Designing a nanobody against a sigma-70 region 2 domain

The surface this nanobody covers is a helix and the loop that follows it, on an RNA polymerase sigma-70 region 2 domain-containing protein from the FCB group. All structures and outcomes here are computed predictions, and none comes from an experiment.

Target sequence: MDTVSRGVLLNLELHDAQLVSAVLAGDRSAYDVLRRRYKNLVYGVALSLIEGFDDAESAAQESFVQAYLTLDRLENPDRFGAWVNGICCNISRM

Starting nanobody: QVKLEESGGGLVQAGRSLRLSCAASEHLDNFGLIGWFRQAPGKERESVAVIRWRIDSTSYADSVKGRFTISRDNAKKTLYLQMNSLKPEDTAVYYCAAFSRSSRGEFSWGQGTQVTVSS

Folding the sequences together gives this model.
Amino acid sequence: MDTVSRGVLLNLELHDAQLVSAVLAGDRSAYDVLRRRYKNLVYGVALSLIEGFDDAESAAQESFVQAYLTLDRLENPDRFGAWVNGICCNISRM
Amino acid sequence: QVKLEESGGGLVQAGRSLRLSCAASEHLDNFGLIGWFRQAPGKERESVAVIRWRIDSTSYADSVKGRFTISRDNAKKTLYLQMNSLKPEDTAVYYCAAFSRSSRGEFSWGQGTQVTVSS
Repeated sequence: MDTVSRGVLLNLELHDAQLVSAVLAGDRSAYDVLRRRYKNLVYGVALSLIEGFDDAESAAQESFVQAYLTLDRLENPDRFGAWVNGICCNISRM
Repeated sequence: QVKLEESGGGLVQAGRSLRLSCAASEHLDNFGLIGWFRQAPGKERESVAVIRWRIDSTSYADSVKGRFTISRDNAKKTLYLQMNSLKPEDTAVYYCAAFSRSSRGEFSWGQGTQVTVSS
């Protein structure tokens, strides 16, 4: 198993805190795991607050972008899901 | 746990109609959102039609507007999808799903009902 394949398999089984740490250390593939893990939850938040499926999807995508850019501000890495939901609520109310 | 059970799927000719039902174990207005989603083979699940109680709105995917109608019977805890003028492109597994914004927010999903539209 090469290093890239092993890294992907390990990331899929990791808890949120481990994934957050990996992203902060430069492993961008760990963020793809976090996005996939929480995309339906974040989209559900946006969809409940925003009329229009395209606008709700855009708000959900923007939420993950903002979460990535400010990831170092996450105080409890185990709470990534709740944190990105909060970002989505703020964006969706605009 | 919320339970959702779809029924009414089947094989129909293009141009015909079907009505899907979703029986819920709770009152429908307990959710922030409830609606219909579908997944065609090899594609990601997509939103078809939703009702939102928080902002009192209903939305449809562009591909189904004017052909599909979402409705509800709160007394029977049942969500409906009336699907008219069906096209082969509507072929998918249709899911009823509800979203709650309580504690962590999550979708509850039904098992799905297959809709197949033949030309």

Numbering is sequential along each chain, with no antibody scheme. At the start, the binder's CDR1 and CDR3 loops lie against the target helix from Asn40 to Ser48, while CDR2 and the neighboring framework surround target Phe53. Each step mutates the parent, meaning the best binder so far.

Step 1. Binder Ser59 rests on target Phe53, and binder Phe99 on target Gly44 and Val45. True or false: Ser59 to Asp with Phe99 to Asn strengthens predicted binding. Result: True, and both mutations carry forward. Asp59 stays on target Phe53 and adds a hydrogen bond to the target's Gly52 backbone, while Asn99 only grazes target Gly44 and Ser48. The new bond may outweigh the lost packing, though neither mutation is tested alone.

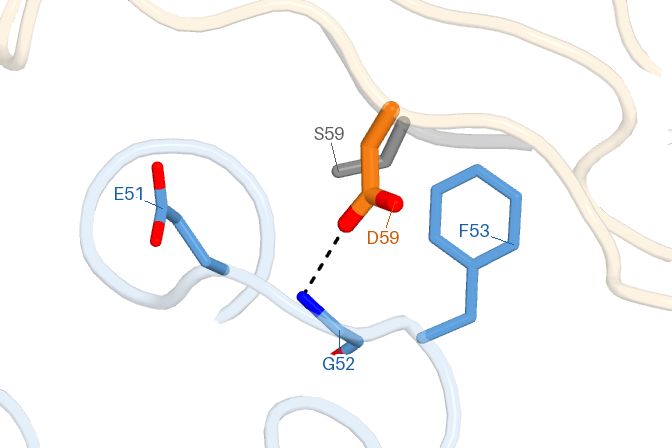
Ser59 to Asp beside target Glu51, Gly52 and Phe53, with the old side chain gray, the new one orange and target residues blue. Throughout, dashed lines are the polar contacts of just the one model drawn; the text counts only contacts that most of the models share.

Step 2. Binder Ser57 touches target Glu51, Asp59 holds target Gly52 and Phe53, and Asn99 grazes the helix. Are Ser57 to Arg, Asp59 to Ser and Asn99 to Arg bad news for binding? Result: Yes, predicted binding suffers badly, and the parent stays. No reliable binding geometry emerges. Losing the aspartate's hydrogen bond and fitting in two long, charged side chains could both contribute.

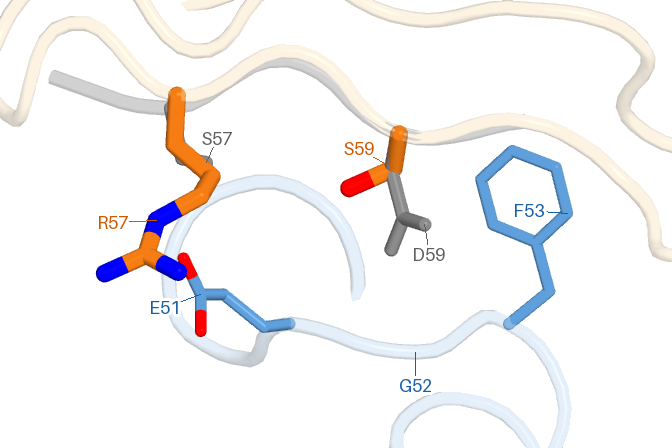
Asp59 to Ser and Ser57 to Arg, laid onto the parent's pose, near target Glu51, Gly52 and Phe53.

Step 3. Binder Val50 sits against target Phe53, Arg54 brushes target Ser48 and Leu49, and Ser57 meets target Glu51. Is predicted binding up, down or flat after Val50 to Tyr, Arg54 to Lys and Ser57 to Asn? Result: Far down. The variant cannot be placed with confidence. One possibility is that tyrosine is too large for the space valine fills.

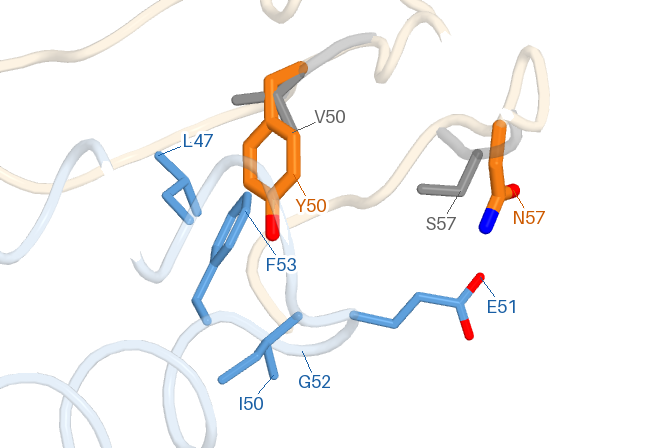
Val50 to Tyr and Ser57 to Asn, laid onto the parent's pose, near target Leu47, Glu51 and Phe53.

Step 4. Binder Ser57 touches target Glu51, and Gly105 skims target Asn40, Leu41, Gly44 and Val45. Should Ser57 to Asn with Gly105 to Arg be considered a downgrade? Result: Yes, a large predicted downgrade. There is no dependable pose to inspect, but both mutations add bulk close to the target, so crowding is plausible.

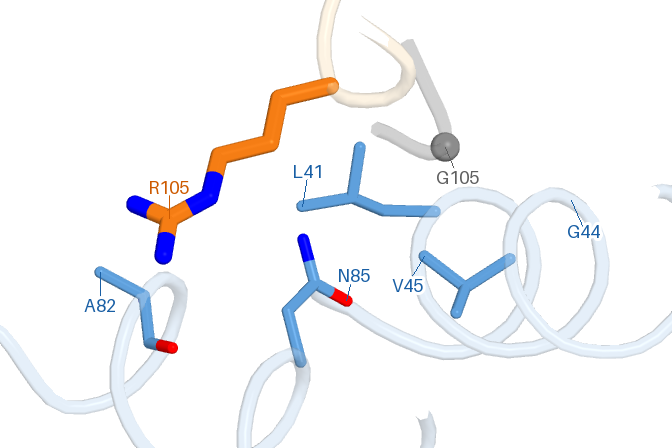
Gly105 to Arg, laid onto the parent's pose, near target Leu41, Gly44 and Val45.

Step 5. Binder Asp59 bonds to the target loop, Asn99 grazes the helix, and Arg101 has no steady partner. How does a variant with Asp59 to Ser, Asn99 to Tyr and Arg101 to Lys compare with the parent? Result: Its predicted affinity falls far short, and its placement is uncertain. As in step 2, removing Asp59 is a suspect, but the accompanying mutations may matter as much.

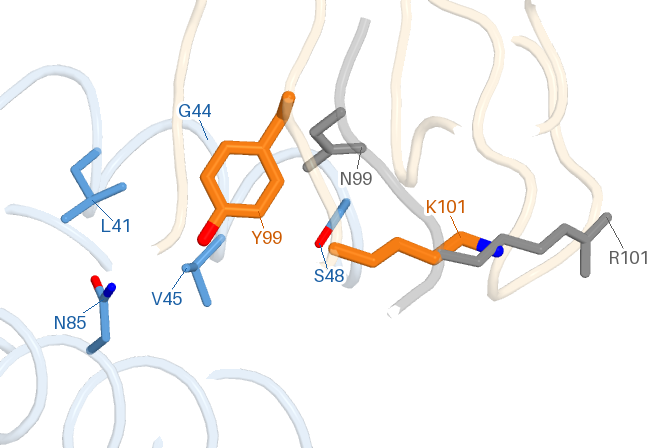
Asn99 to Tyr and Arg101 to Lys near target Leu41, Gly44, Val45 and Ser48.

Step 6. Binder Ile55 lightly touches target Ser48 through Glu51, Asn99 grazes target Gly44 and Ser48, and Glu106 leans on target Leu41. True or false: Ile55 to Gly, Asn99 to Phe and Glu106 to Gly strengthen binding. Result: True, predicted binding improves, and this becomes the parent. The restored Phe99 covers target Leu41, Gly44 and Val45. Gly55 has no steady contact, Gly106 just reaches target Leu41, and Asp59 gains contact with target Glu51. The ring probably suits this nonpolar patch, though the glycines may share the credit.

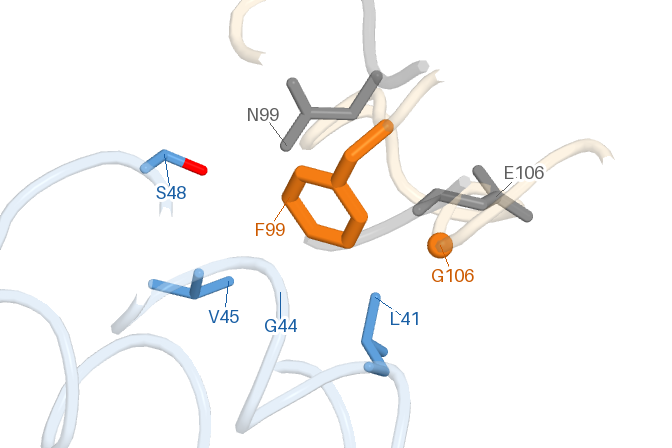
Asn99 to Phe and Glu106 to Gly near target Leu41, Gly44 and Val45.

Step 7. Binder Ser57 now only brushes target Glu51, while Phe99 covers target Leu41, Gly44 and Val45. Is Ser57 to Arg with Phe99 to Val bad news? Result: Yes, predicted binding suffers greatly. No trustworthy pose is found. Valine may be too short to span the patch, and arginine may fit poorly beside the loop.

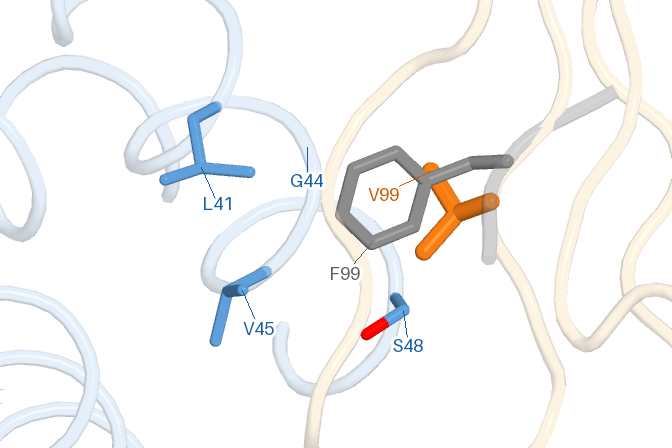
Phe99 to Val near target Leu41, Gly44, Val45 and Ser48.

Step 8. Binder Phe99 lies on that same patch, and Gly105 skims target Leu41. Is predicted binding up, down or flat after Phe99 to Met and Gly105 to Asp? Result: Sharply down. Met99 and Asp105 touch the same target residues as their predecessors, so the contacts do not explain the drop. A flexible chain in place of a flat ring, or a charge beside leucine, might be costly.

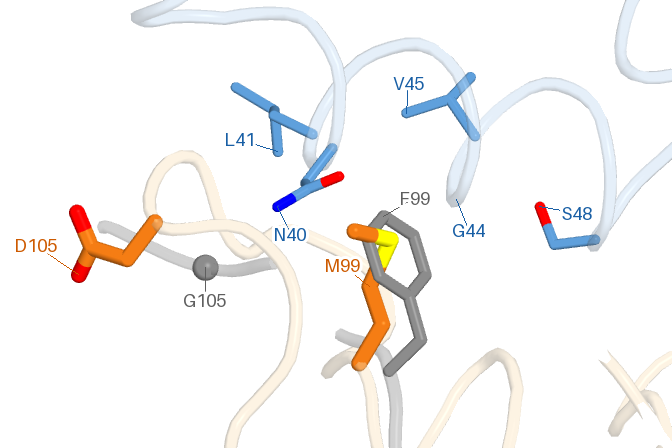
Phe99 to Met and Gly105 to Asp near target Leu41, Gly44 and Val45.

Step 9. Binder Leu33 rests on target Leu47, while Ser57 and Gly105 brush target Glu51 and Leu41, respectively. Do Leu33 to Ala, Ser57 to Asn and Gly105 to His amount to a downgrade? Result: Yes, a severe one is predicted, with no settled pose. Alanine would plausibly give up nonpolar contact, but positions 57 and 105 are also enlarged, as in step 4.

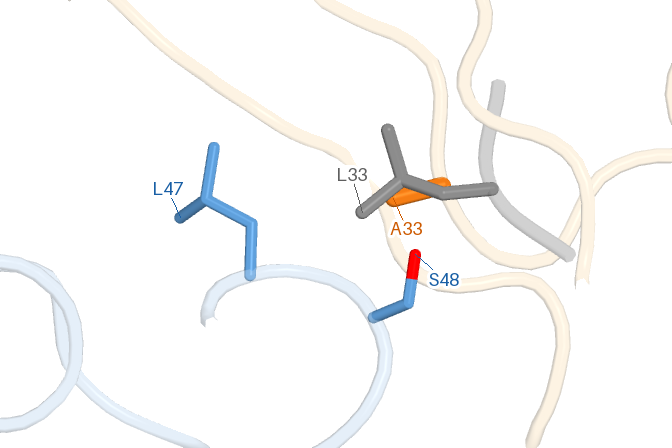
Leu33 to Ala near target Leu47 and Ser48.

Step 10. Binder Gly32 has no steady contact, and Leu33 touches target Leu47. How does Gly32 to Asn with Leu33 to Phe compare with the parent in predicted affinity? Result: It outperforms the parent and replaces it. Asn32 meets target Ser48, and Phe33 spreads across target Gly44, Leu47 and Ser48. Binder Phe99 and Arg101 also gain contact with target Ser48 as Arg52 loses it, and binder Ser57 forms a hydrogen bond to target Glu51. Fuller coverage of the helix likely explains the pair's benefit.

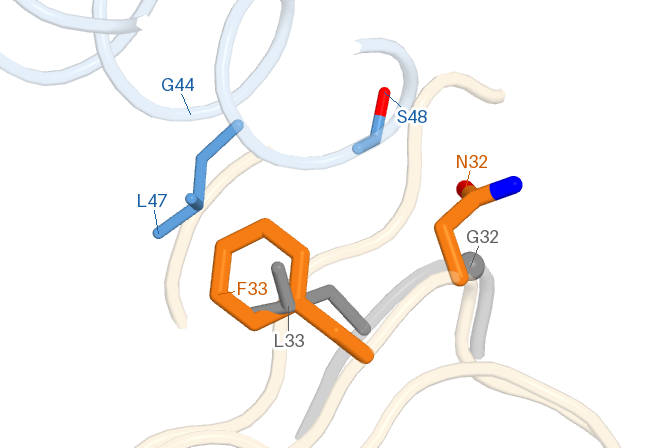
Leu33 to Phe and Gly32 to Asn near target Gly44, Leu47 and Ser48.

Step 11. Binder Arg52 hydrogen-bonds to the backbone of target Leu47 and Ile50 and lies against target Glu51, while Gly106 grazes target Leu41. Is Arg52 to Phe with Gly106 to Asp bad news? Result: Yes, predicted binding suffers heavily, and no convincing pose remains. Arginine can donate hydrogen bonds to carbonyls exposed at the end of a helix. Phenylalanine cannot, which may account for part of the loss.

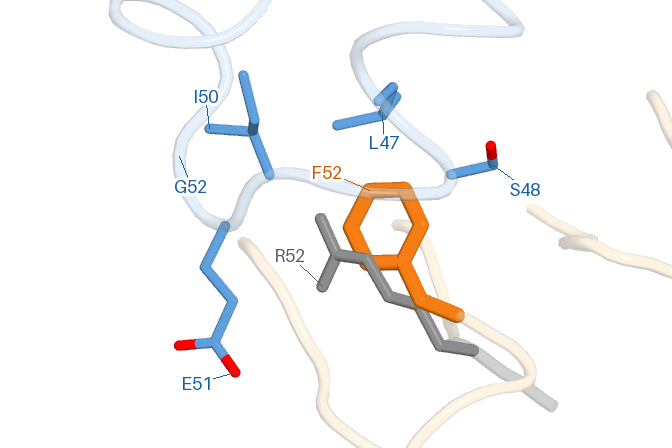
Arg52 to Phe, laid onto the parent's pose, near target Leu47, Ile50 and Glu51.

Step 12. Binder Phe33 covers target Gly44, Leu47 and Ser48, and Gly106 grazes target Leu41. Is predicted binding up, down or flat after Phe33 to Tyr and Gly106 to Trp? Result: Far down. The binder shifts, leaving Tyr33 on target Gly44 alone and Trp106 without a steady partner. Binder Asn32, Asp59 and Phe99 lose target Ser48, Glu51 and Leu41, respectively. Either the added hydroxyl or the bulky tryptophan could disturb the fit.

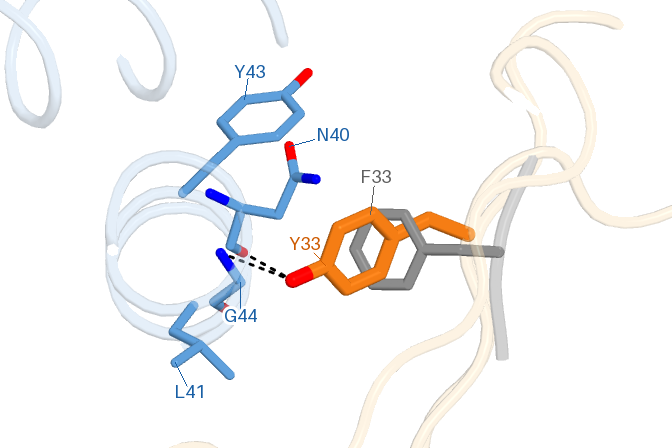
Phe33 to Tyr, with the parent laid onto the new pose, near target Asn40, Tyr43 and Gly44.

Step 13. Binder Phe99 covers target Leu41, Gly44, Val45 and Ser48, and Phe107 lies on target Asn40 and Gly44. Should Phe99 to Leu with Phe107 to Asn count as a downgrade? Result: Yes, a major predicted downgrade. The binder adopts a different pose, with Leu99 against target Leu47 and Asn107 hydrogen-bonded to that residue's backbone. This suggests that one or both rings help seat the binder.

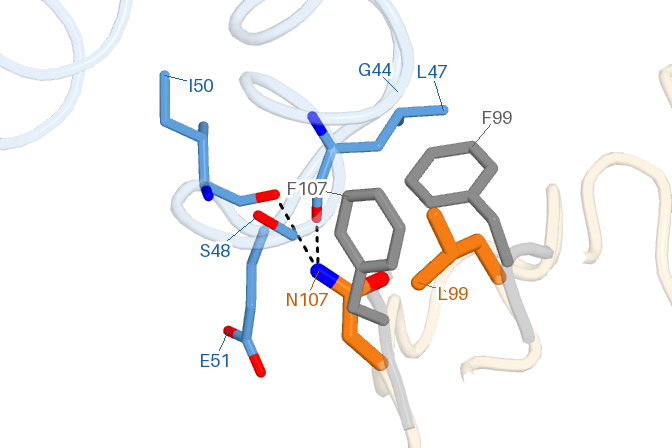
Phe99 to Leu and Phe107 to Asn, with the parent laid onto the new pose, near target Gly44, Leu47 and Ser48.

Step 14. Binder Asn30, Trp53 and Gly105 make no steady contact in the current parent. How does a variant with Asn30 to Ser, Trp53 to Ile and Gly105 to Thr compare? Result: Its predicted affinity closely matches that of the parent, which is kept. Thr105 brushes target Leu41, and binder Arg101 stops packing against target Ser48. These mutations probably lie too near the margins to matter much.

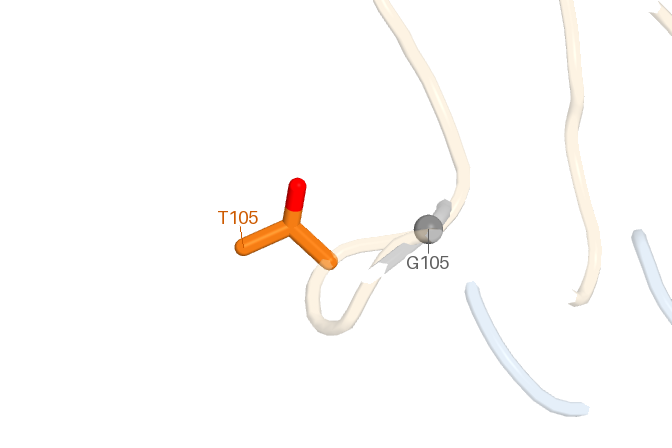
Gly105 to Thr, with the parent laid onto the new pose and no target residue close enough to draw.

Step 15. Binder Asn30 and Trp53 again have no steady target partner. True or false: Asn30 to Ser and Trp53 to Ile alone strengthen binding. Result: False; predicted binding is essentially unchanged, and the parent stays. Neither new residue engages the target. Binder Ser57 loses its bond to target Glu51, and Phe99 and Arg101 their packing against target Ser48, so those contacts appear dispensable. Comparison with step 14 suggests that Thr105 is also neutral.

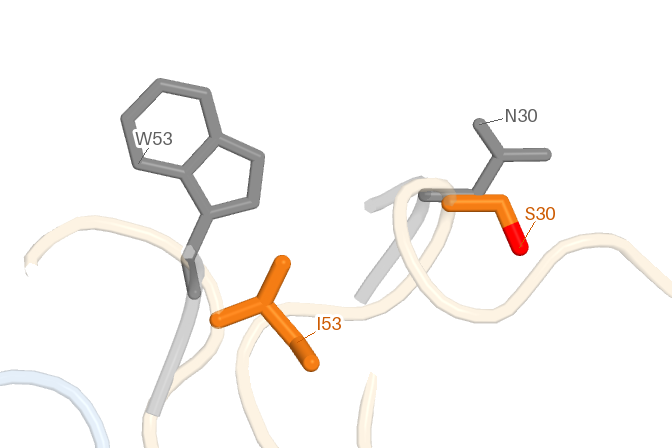
Asn30 to Ser and Trp53 to Ile, with no target residue close enough to draw.

Step 16. Binder Arg52 bonds to the backbone of target Leu47 and Ile50, and Phe99 covers the patch around target Val45. Is Arg52 to Asn with Phe99 to Tyr bad news? Result: Yes, predicted binding drops steeply, and the binder cannot be reliably positioned. Asparagine may be too short to make arginine's bonds, and tyrosine may bring an unpaired hydroxyl onto nonpolar surface.

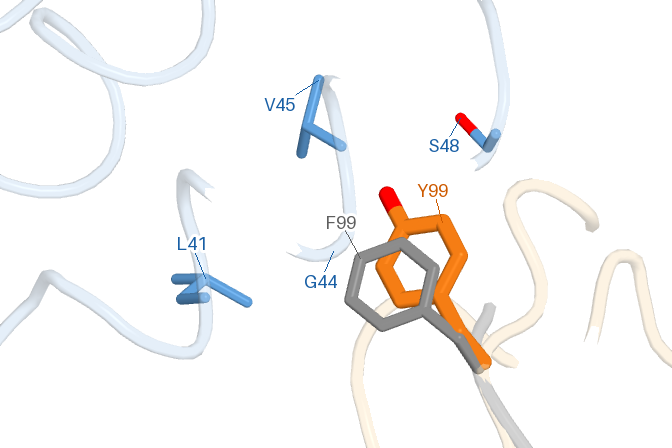
Phe99 to Tyr near target Leu41, Gly44, Val45 and Ser48.

Step 17. Binder Asp59 bonds to the target's Gly52 backbone and touches target Glu51 and Phe53. Binder Arg101 hydrogen-bonds to target Ser48, near the like charge of target Arg93. Is predicted binding up, down or flat after Asp59 to His and Arg101 to Gln? Result: Far down. His59 touches target Gly52 and Phe53 without the hydrogen bond, and Gln101 rests on target Val45. Binder Ser57 loses its bond to target Glu51, and Phe99 its contact with target Ser48. The lost bonds, perhaps especially Asp59's, seem to outweigh any relief from charge repulsion.

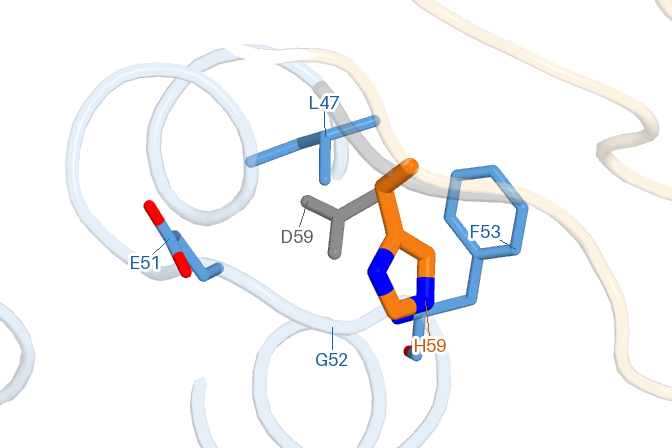
Asp59 to His near target Glu51, Gly52 and Phe53.

The best design is the one from step 10, predicted to bind far better than the start, with a confidently modelled interface. It carries Gly32 to Asn, Leu33 to Phe, Ile55 to Gly, Ser59 to Asp and Glu106 to Gly.

Final nanobody: QVKLEESGGGLVQAGRSLRLSCAASEHLDNFNFIGWFRQAPGKERESVAVIRWRGDSTDYADSVKGRFTISRDNAKKTLYLQMNSLKPEDTAVYYCAAFSRSSRGGFSWGQGTQVTVSS

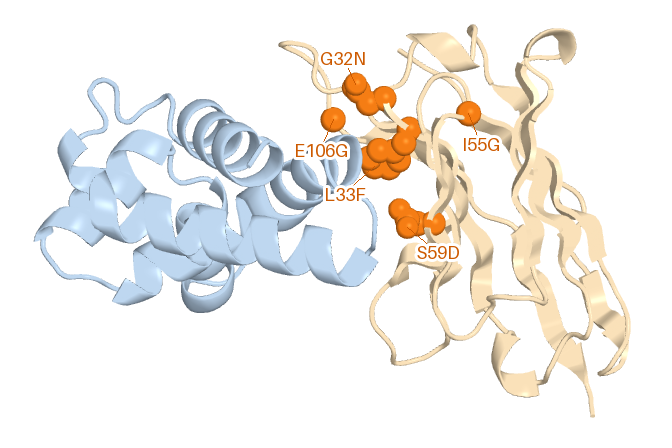
The final complex, with the target pale blue, the binder pale orange and side chains that differ from the start as orange spheres.

Because mutations come in groups, what this target wants at any one position is an inference. Along the helix, the predictions favor phenylalanines at binder positions 33, 99 and 107, gathered around target Gly44, whose lack of a side chain leaves room for flat rings. Binder Asn32 extends this coverage at target Ser48. At the helix end and loop, they favor side chains that hydrogen-bond to the target backbone, namely binder Arg52 and Asp59. Compact binder residues Ser47, Val50 and Ala61 surround target Phe53, with Ser47 also bonding to target Tyr43.

The predictions tolerate the changes tried at binder positions 30 and 53, and threonine at 105. They disfavor variants that replace Arg52 or Asp59, enlarge Val50 or Ser57, or put a charged or bulky residue at 105. Replacing any of the three phenylalanines also accompanies a large predicted loss, except when Asn99 arrives together with Asp59. Overall, they favor rings on the helix and backbone hydrogen bonds at the loop, with small side chains beside them.